Engineer: How does an antibody grip a surface where acidic loops lie beside hydrophobic side chains? That is the problem posed by this site on translation initiation factor IF-1 1 from Aromatoleum aromaticum.

The target is: MAKEELIEMSGMVVEVLPDSRFRVTLDNGHNLVAYSAGKMRKHHIRILCGDKVSLELSPYDLSKGRITFRHLEGRGPLGPQRRRR

The starting Fv is: VH: EVQLVQSGAEVKKPGASVKVSCKASGYTLTDSNMHWVRQAPGQGLEWIGGILPLAGTTKYRQKFQGRVTMTADTSTSTVYMELSSLRSEDTAVYYCARFPGASPDGNFPKDMDVWGQGTLVTVSS VL: DVQVTQSPSSLSASVGDRVTITCRSSQSLSSLSRLRSLSWYLHKPGKAPQLLIYEASKRASGVPDRFSGSGSGTDFTLTISSLQPEDFATYYCMQRYNRLHTFGQGTKVEIK

Computed backbone of the complex, before any changes:
Amino acid sequence: MAKEELIEMSGMVVEVLPDSRFRVTLDNGHNLVAYSAGKMRKHHIRILCGDKVSLELSPYDLSKGRITFRHLEGRGPLGPQRRRR
Amino acid sequence: EVQLVQSGAEVKKPGASVKVSCKASGYTLTDSNMHWVRQAPGQGLEWIGGILPLAGTTKYRQKFQGRVTMTADTSTSTVYMELSSLRSEDTAVYYCARFPGASPDGNFPKDMDVWGQGTLVTVSS
Amino acid sequence: DVQVTQSPSSLSASVGDRVTITCRSSQSLSSLSRLRSLSWYLHKPGKAPQLLIYEASKRASGVPDRFSGSGSGTDFTLTISSLQPEDFATYYCMQRYNRLHTFGQGTKVEIK
């Protein structure tokens, strides 16, 4: 069976929303609402404002992106410090 | 009202390039894909490619790869298709068509639901 | 390379006739999804194409109920239950598969 060809993008979380949703400003300046992937929730990866994230989009459902990875180096001024060690 | 308005007819010589514009109104350009389809005289419809303005990414039919470039200017709600190294067989009416990229209720997209009026490009020596 | 073939390439019919057009793809669409779909378009000279059917069987807004679509896998059908004068046109199926879009060669429906 053919697999869905997804578009990979990066951006920064600018707002945490209810139900594991996040407003993300993409690196190209556009905005979308994304949700965290199940694997991220299983591994208790917390996503906060200022976090740099990688996400996937279907070209046929632009209303939601799926956050697949949180980059520590992209966090705002206090983000890496919260992780301690 | 959703509308797509294309630039006017063009006459070009072989080897030249043409850039056709498609101005969208009545919706936000980054909410949809934009595709380009052409019809040469006496021929059927032929898909050229599409652009997703939200991501800036494109997908082209293999036969046009290397000759076509699609771009989007979200500040003017306009998509462009540029075709280079023109030949006489590129004479056609070129259409832009909206392909909705999002459905709040999770339904399938409706494919190419809104079309521009078409732009005749004539390539003659 | 995906091949999409319509049958017949042309037909002559009278007002009131039932018309059936088939579309066959060399690539199975299996179950329909966001990546795998088939749609039907109407095209008259001097006008832009018009979407008739999407997702194989769903009528687009404003399309009369005499138009219906069906099929799965590799074989799809557009049916016009009672042909009207405004239905004389060329009809195209279009396969969407993995971001690539492929039109059939078209079926011209002419007045008899």

Analyst: Every structure and binding effect here is predicted, and none is measured. HC and LC mark the binder's heavy and light chains, each numbered sequentially. At the start, HC L54 in CDR-H2 rests against target L26, H30 and L62. HC F99 and several LC residues gather around target Y60, while basic side chains form salt bridges with target E4 and E5. Each candidate is built on the best design so far, the parent.

Engineer: Would LC L35E, in CDR-L1, leave the Fv binding any differently?

Analyst: Yes, more strongly, by prediction. The leucine lies against target E4 and Y60. Glutamate keeps both contacts but brings its negative charge close to that of E4, which is normally unfavorable, so the contacts don't explain the gain. This candidate becomes the parent.

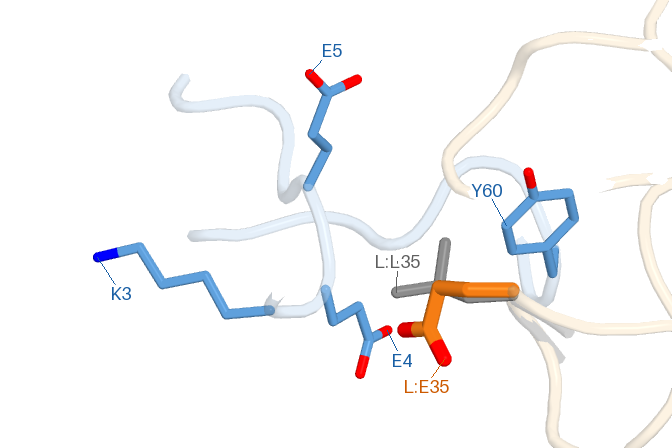
LC L35E, with the old side chain gray, the new one orange, and target K3, E4, E5 and Y60 blue. These views use one predicted model apiece and draw its polar contacts as dashes; a bond that most other predictions lack is treated as absent in the text.

Engineer: Does binding survive LC R99I, in CDR-L3, intact?

Analyst: No, it is predicted to weaken sharply. The arginine lies along target E5 and P59, with a salt bridge to E5 and a backbone hydrogen bond to Y60. With isoleucine, the binder cannot be placed reliably. A shorter, branched side chain may fit poorly here.

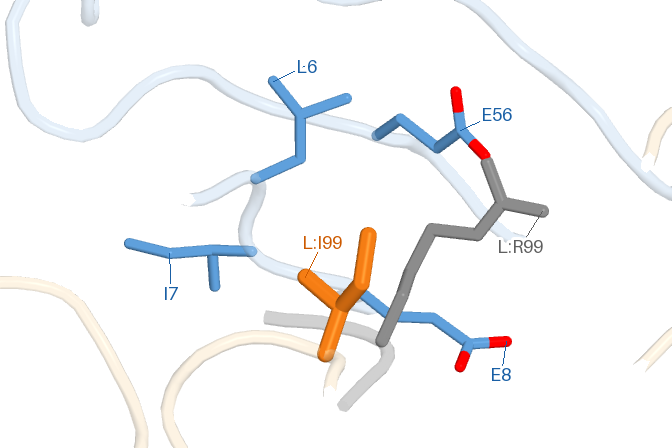
LC R99I near target L6, I7, E8 and E56, with the old binder overlaid on the new pose.

Engineer: Does LC R36I, in CDR-L1, push affinity up or down?

Analyst: Probably down, in the prediction. Arginine only grazes target A2, whereas isoleucine settles against it. That closer contact brings no evident benefit, and the parent stays.

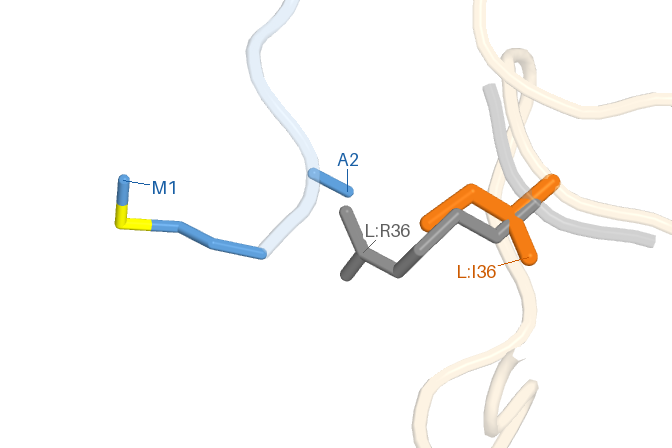
LC R36I beside target M1 and A2.

Engineer: How does binding shift, if at all, with HC T30I in CDR-H1?

Analyst: Predicted binding hardly shifts. Both side chains touch target H30, so the threonine hydroxyl seems dispensable. Elsewhere, HC K59 loses its salt bridge to target E5 while LC E35 leaves the like-charged target E4, changes that may offset each other. The substitution is not kept.

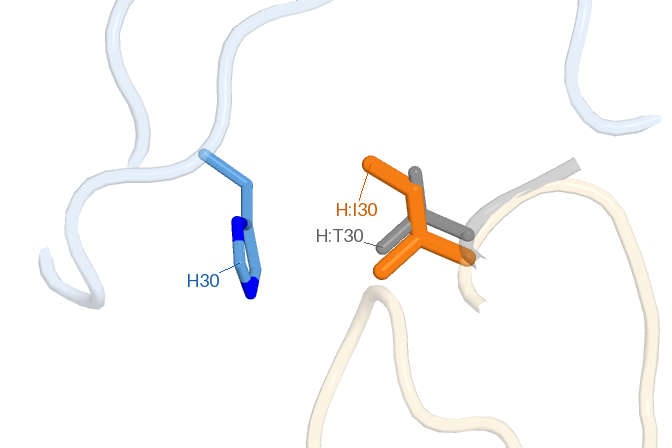
HC T30I beside target H30.

Engineer: Would LC R36L bind any differently from the parent?

Analyst: Yes, more weakly, as modelled. Like isoleucine, leucine turns a glancing touch on target A2 into real contact. Contacts also move across the interface: HC A102 gains a backbone hydrogen bond with target Y60, but HC G101 loses one with target L62, and HC L52 leaves target P59. That may be a poor trade.

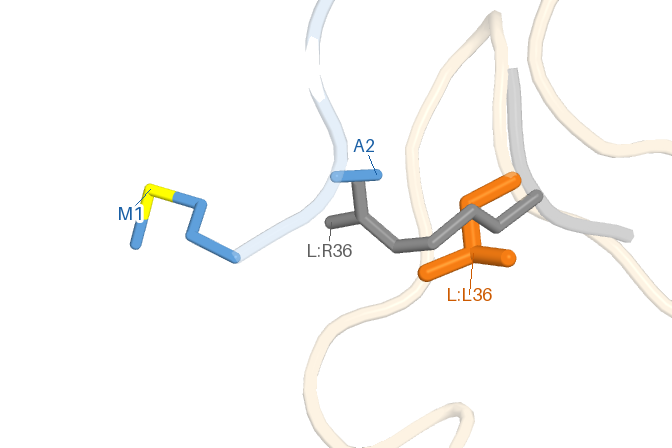
LC R36L beside target M1 and A2.

Engineer: Does binding hold up under LC R99Q?

Analyst: No, it is expected to weaken. Glutamine keeps the backbone hydrogen bond to target Y60 and leans on that residue, but exchanges the E5 salt bridge for a hydrogen bond and gives up P59. HC L52 also loses target P59. Polar contact with E5 apparently cannot replace what arginine supplies.

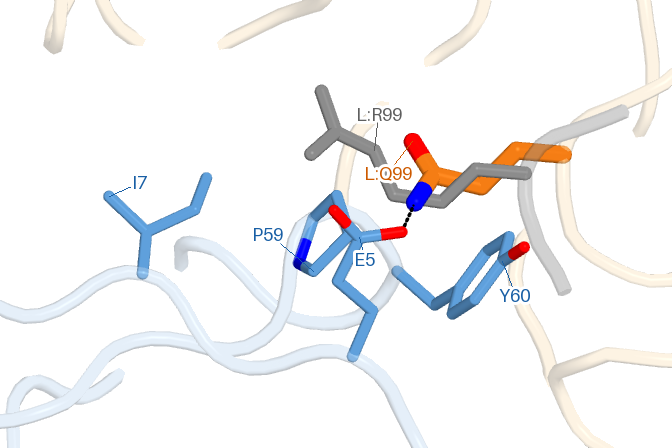
LC R99Q among target E5, I7, P59 and Y60.

Engineer: In your opinion, does LC R99M move affinity up or down?

Analyst: Neither direction, it seems from the prediction. Methionine lacks the salt bridge and the backbone hydrogen bond, yet still lies along target E5 and P59. Taken with isoleucine and glutamine, this suggests that a long, unbranched side chain reaching P59 matters more than charge. The parent retains arginine.

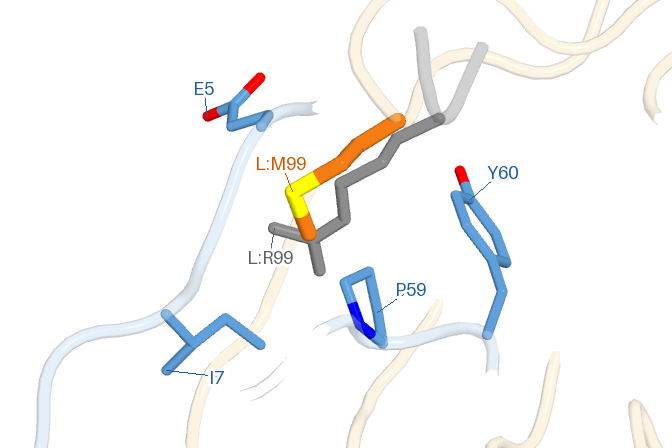
LC R99M among target E5, I7, P59 and Y60.

Engineer: Can you tell me how binding shifts with HC L54N?

Analyst: It shifts far downward in the prediction. Leucine nestles among target L26, H30 and L62, and its backbone hydrogen-bonds to N28. The asparagine candidate has no trustworthy bound arrangement. Since the two side chains are similar in size, the likely problem is a polar amide facing a largely hydrophobic patch.

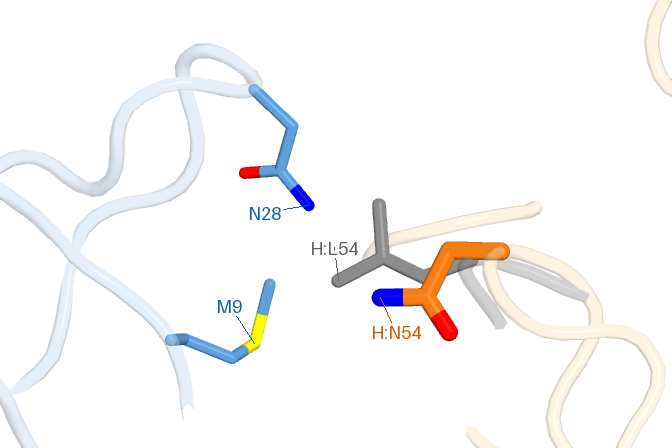
HC L54N near target M9 and N28, with the old binder overlaid on the new pose.

Engineer: Would HC G56D, in CDR-H2, make any difference to binding?

Analyst: Yes, the candidate is predicted to bind more strongly. Glycine makes no lasting target contact, whereas aspartate reaches target N28 and hydrogen-bonds to it. A carboxylate is a good acceptor for an amide's hydrogens, which plausibly explains the gain, even as LC R99 loses its salt bridge to target E5. The parent is now LC L35E + HC G56D.

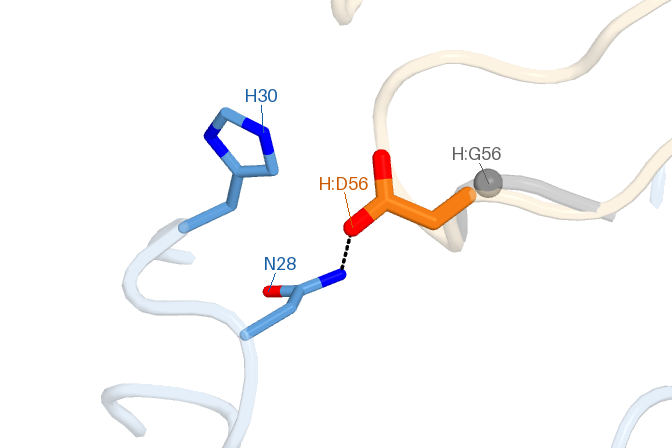
HC G56D beside target N28 and H30.

Engineer: Does binding come through HC L54F intact?

Analyst: No, modelled binding weakens. In this parent, leucine touches target L26, H30, L57 and L62. Phenylalanine keeps those and the backbone bond to N28, and adds L32, while framework residue HC T74 loses target H30. With asparagine also disfavored, the patch seems to select for shape as well as hydrophobicity.

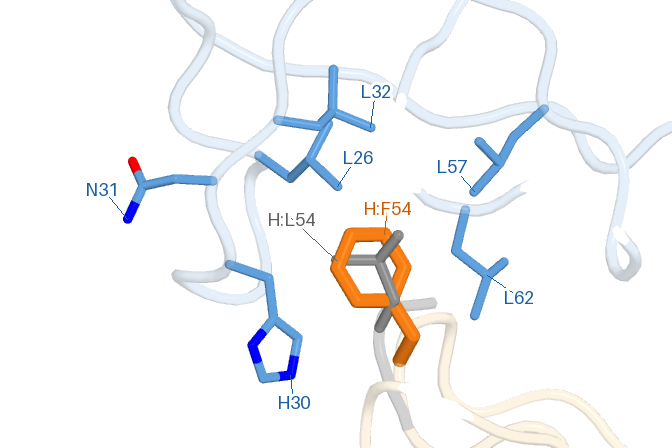
HC L54F among target L26, H30, N31, L32, L57 and L62.

Engineer: Which way does LC R36N push affinity?

Analyst: Down, by prediction. Arginine now just brushes target M1, and asparagine only skims A2 and K3. Polar and hydrophobic replacements both appear to trail arginine, and its faint contact doesn't explain why. It might help shape CDR-L1 or complement the nearby acidic surface from a distance.

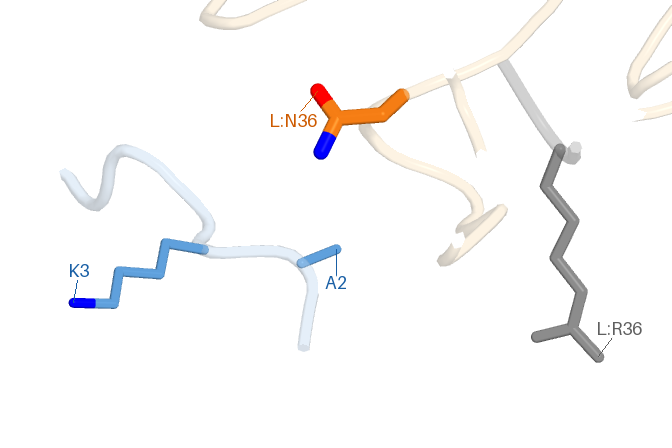
LC R36N near target A2 and K3, with the old binder overlaid on the new pose.

Engineer: How does binding shift, if at all, with LC Y97D in CDR-L3?

Analyst: Computed binding shifts steeply downward. Tyrosine has no consistent target contact, and aspartate scarcely reaches target A2. Farther away, HC N33 and HC D56 lose their hydrogen bonds to target P59 and N28, respectively. The ring may support the loop's shape, or an added negative charge may be unwelcome near the target's acidic N-terminal stretch.

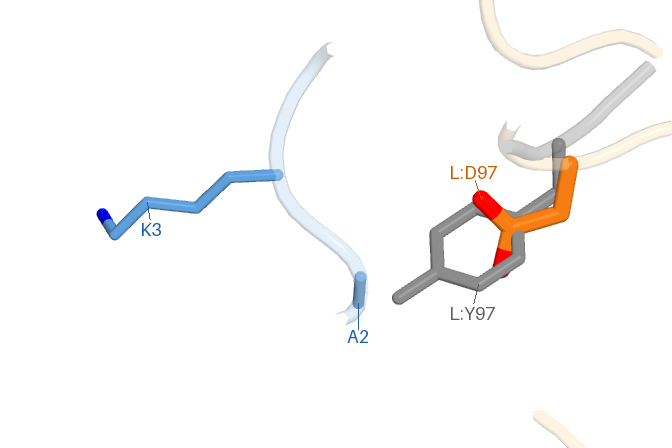
LC Y97D beside target A2 and K3.

Engineer: Would HC A55I, in CDR-H2, bind any differently from the parent?

Analyst: Yes, far more weakly, as modelled. Alanine sits against target M9, and isoleucine reaches I7 as well. However, its neighbors suffer: HC L54 loses target L62, and HC D56 loses its hydrogen bond to target N28. The extra bulk probably displaces the loop.

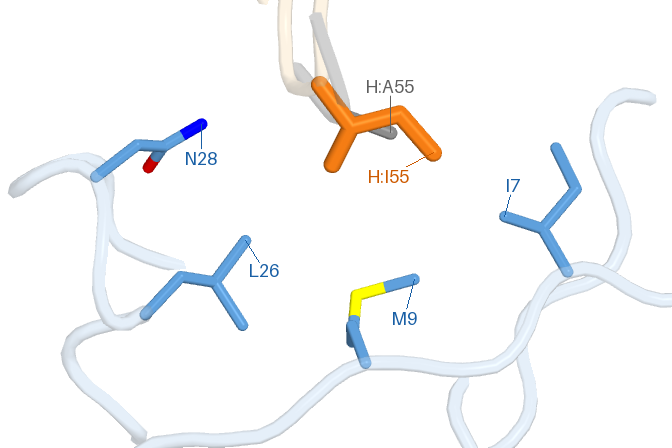
HC A55I among target I7, M9, L26 and N28.

Engineer: Does binding survive HC D31W, in CDR-H1, intact?

Analyst: No, it is predicted to weaken. Aspartate only grazes target L62, and tryptophan skims H30, N31, L32 and L62 without settling on any. Meanwhile, HC L54 loses target L26, and the bond from HC D56 to target N28 disappears. The large ring seems to disturb CDR-H2 for little return.

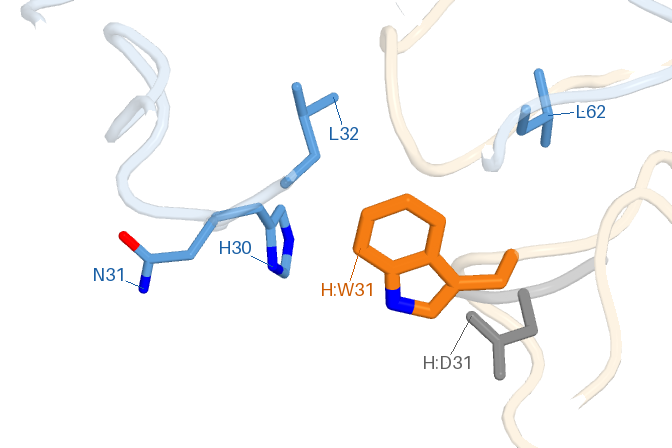
HC D31W near target H30, N31, L32 and L62.

Engineer: Does LC R96I, in CDR-L3, send affinity up or down?

Analyst: Down, in the prediction. Both arginine and isoleucine rest against target Y60, and no contact is lost elsewhere, so the contacts leave this unexplained. Arginine's flat, charged end may suit an aromatic ring better than a short, branched hydrocarbon does.

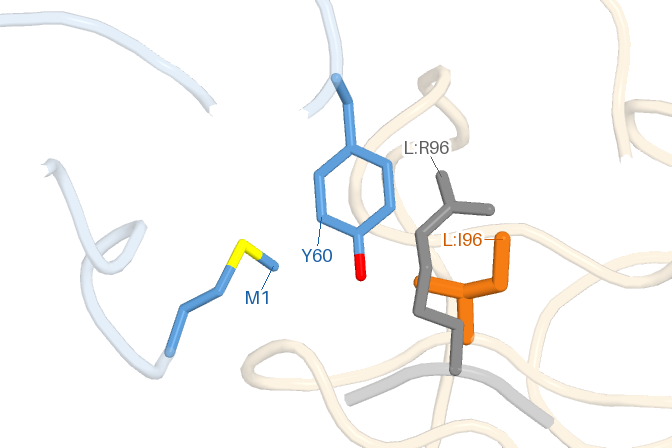
LC R96I with target M1 and Y60.

Engineer: Can you tell me how binding shifts with HC D56L?

Analyst: It is expected to shift far downward. Leucine still touches target N28, but its side chain cannot hydrogen-bond. A new backbone bond from HC A55 to that residue does not compensate. This supports the inference that aspartate contributes through its polar chemistry, beyond filling space.

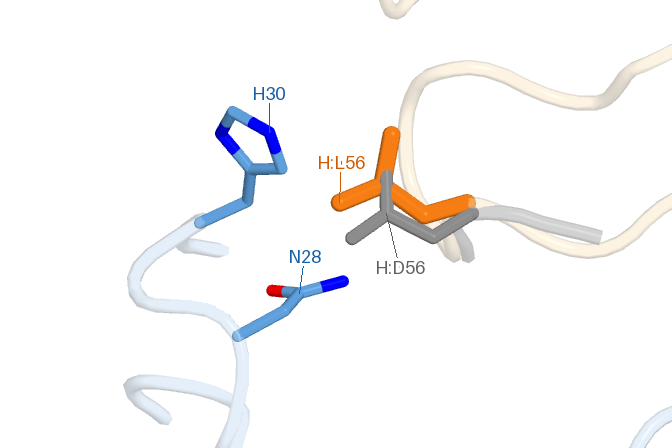
HC D56L beside target N28 and H30.

Engineer: Would LC Y97W leave the Fv binding any differently?

Analyst: Yes, slightly more strongly, by prediction. Where tyrosine has no steady partner, tryptophan lies across target A2, K3 and E4. Neighboring LC N98 also gains hydrogen bonds with target E4 and the backbone of E5. The larger ring plausibly preserves tyrosine's role while reaching the target's N-terminal stretch. The substitution is kept.

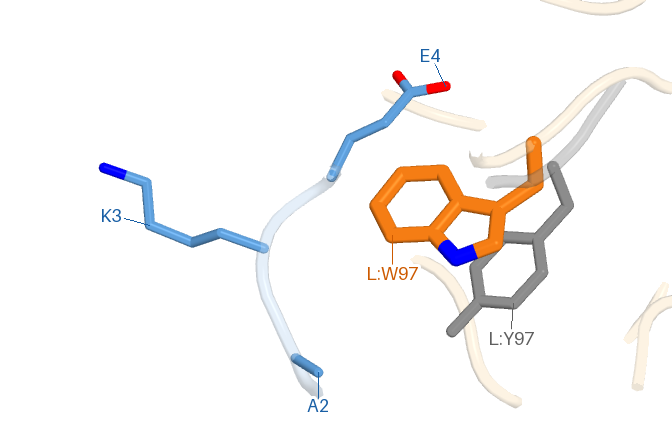
LC Y97W beside target A2, K3 and E4.

Engineer: Which candidate ranks best overall?

Analyst: LC L35E + HC G56D + LC Y97W. It is predicted to bind far better than the start, with moderate confidence in the modelled interface.

Its sequence is: VH: EVQLVQSGAEVKKPGASVKVSCKASGYTLTDSNMHWVRQAPGQGLEWIGGILPLADTTKYRQKFQGRVTMTADTSTSTVYMELSSLRSEDTAVYYCARFPGASPDGNFPKDMDVWGQGTLVTVSS VL: DVQVTQSPSSLSASVGDRVTITCRSSQSLSSLSRERSLSWYLHKPGKAPQLLIYEASKRASGVPDRFSGSGSGTDFTLTISSLQPEDFATYYCMQRWNRLHTFGQGTKVEIK

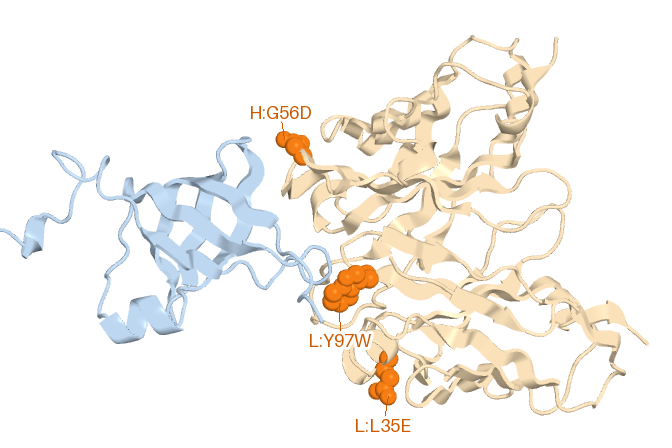
The whole final complex, with the target pale blue, the binder pale orange, and LC E35, HC D56 and LC W97 as orange spheres.

Engineer: What does this target want from a binder?

Analyst: The predictions favor a closely fitted CDR-H2: leucine at HC 54 against target L26, L32 and L62, a small residue at HC 55 against target M9, and aspartate at HC 56 to hydrogen-bond with target N28. HC N33, L52, F99, G101 and F108 hold the target loop from P59 to L62, though no substitution probes them.

In CDR-L3, they favor arginine at LC 96 against target Y60, a large aromatic at LC 97, and a long, unbranched arginine or methionine at LC 99 against target P59. In CDR-L1, they prefer glutamate to leucine at LC 35 and keep arginine at LC 36, for reasons the contacts leave open.

They disfavor asparagine or phenylalanine at HC 54, added bulk at HC 31 or 55, a hydrophobic residue at HC 56, an acid at LC 97, and isoleucine or glutamine at LC 99. Despite the target's acidic loop, the best design shows no salt bridge, so the predictions appear to reward close fit and well-placed hydrogen bonds more than paired charges.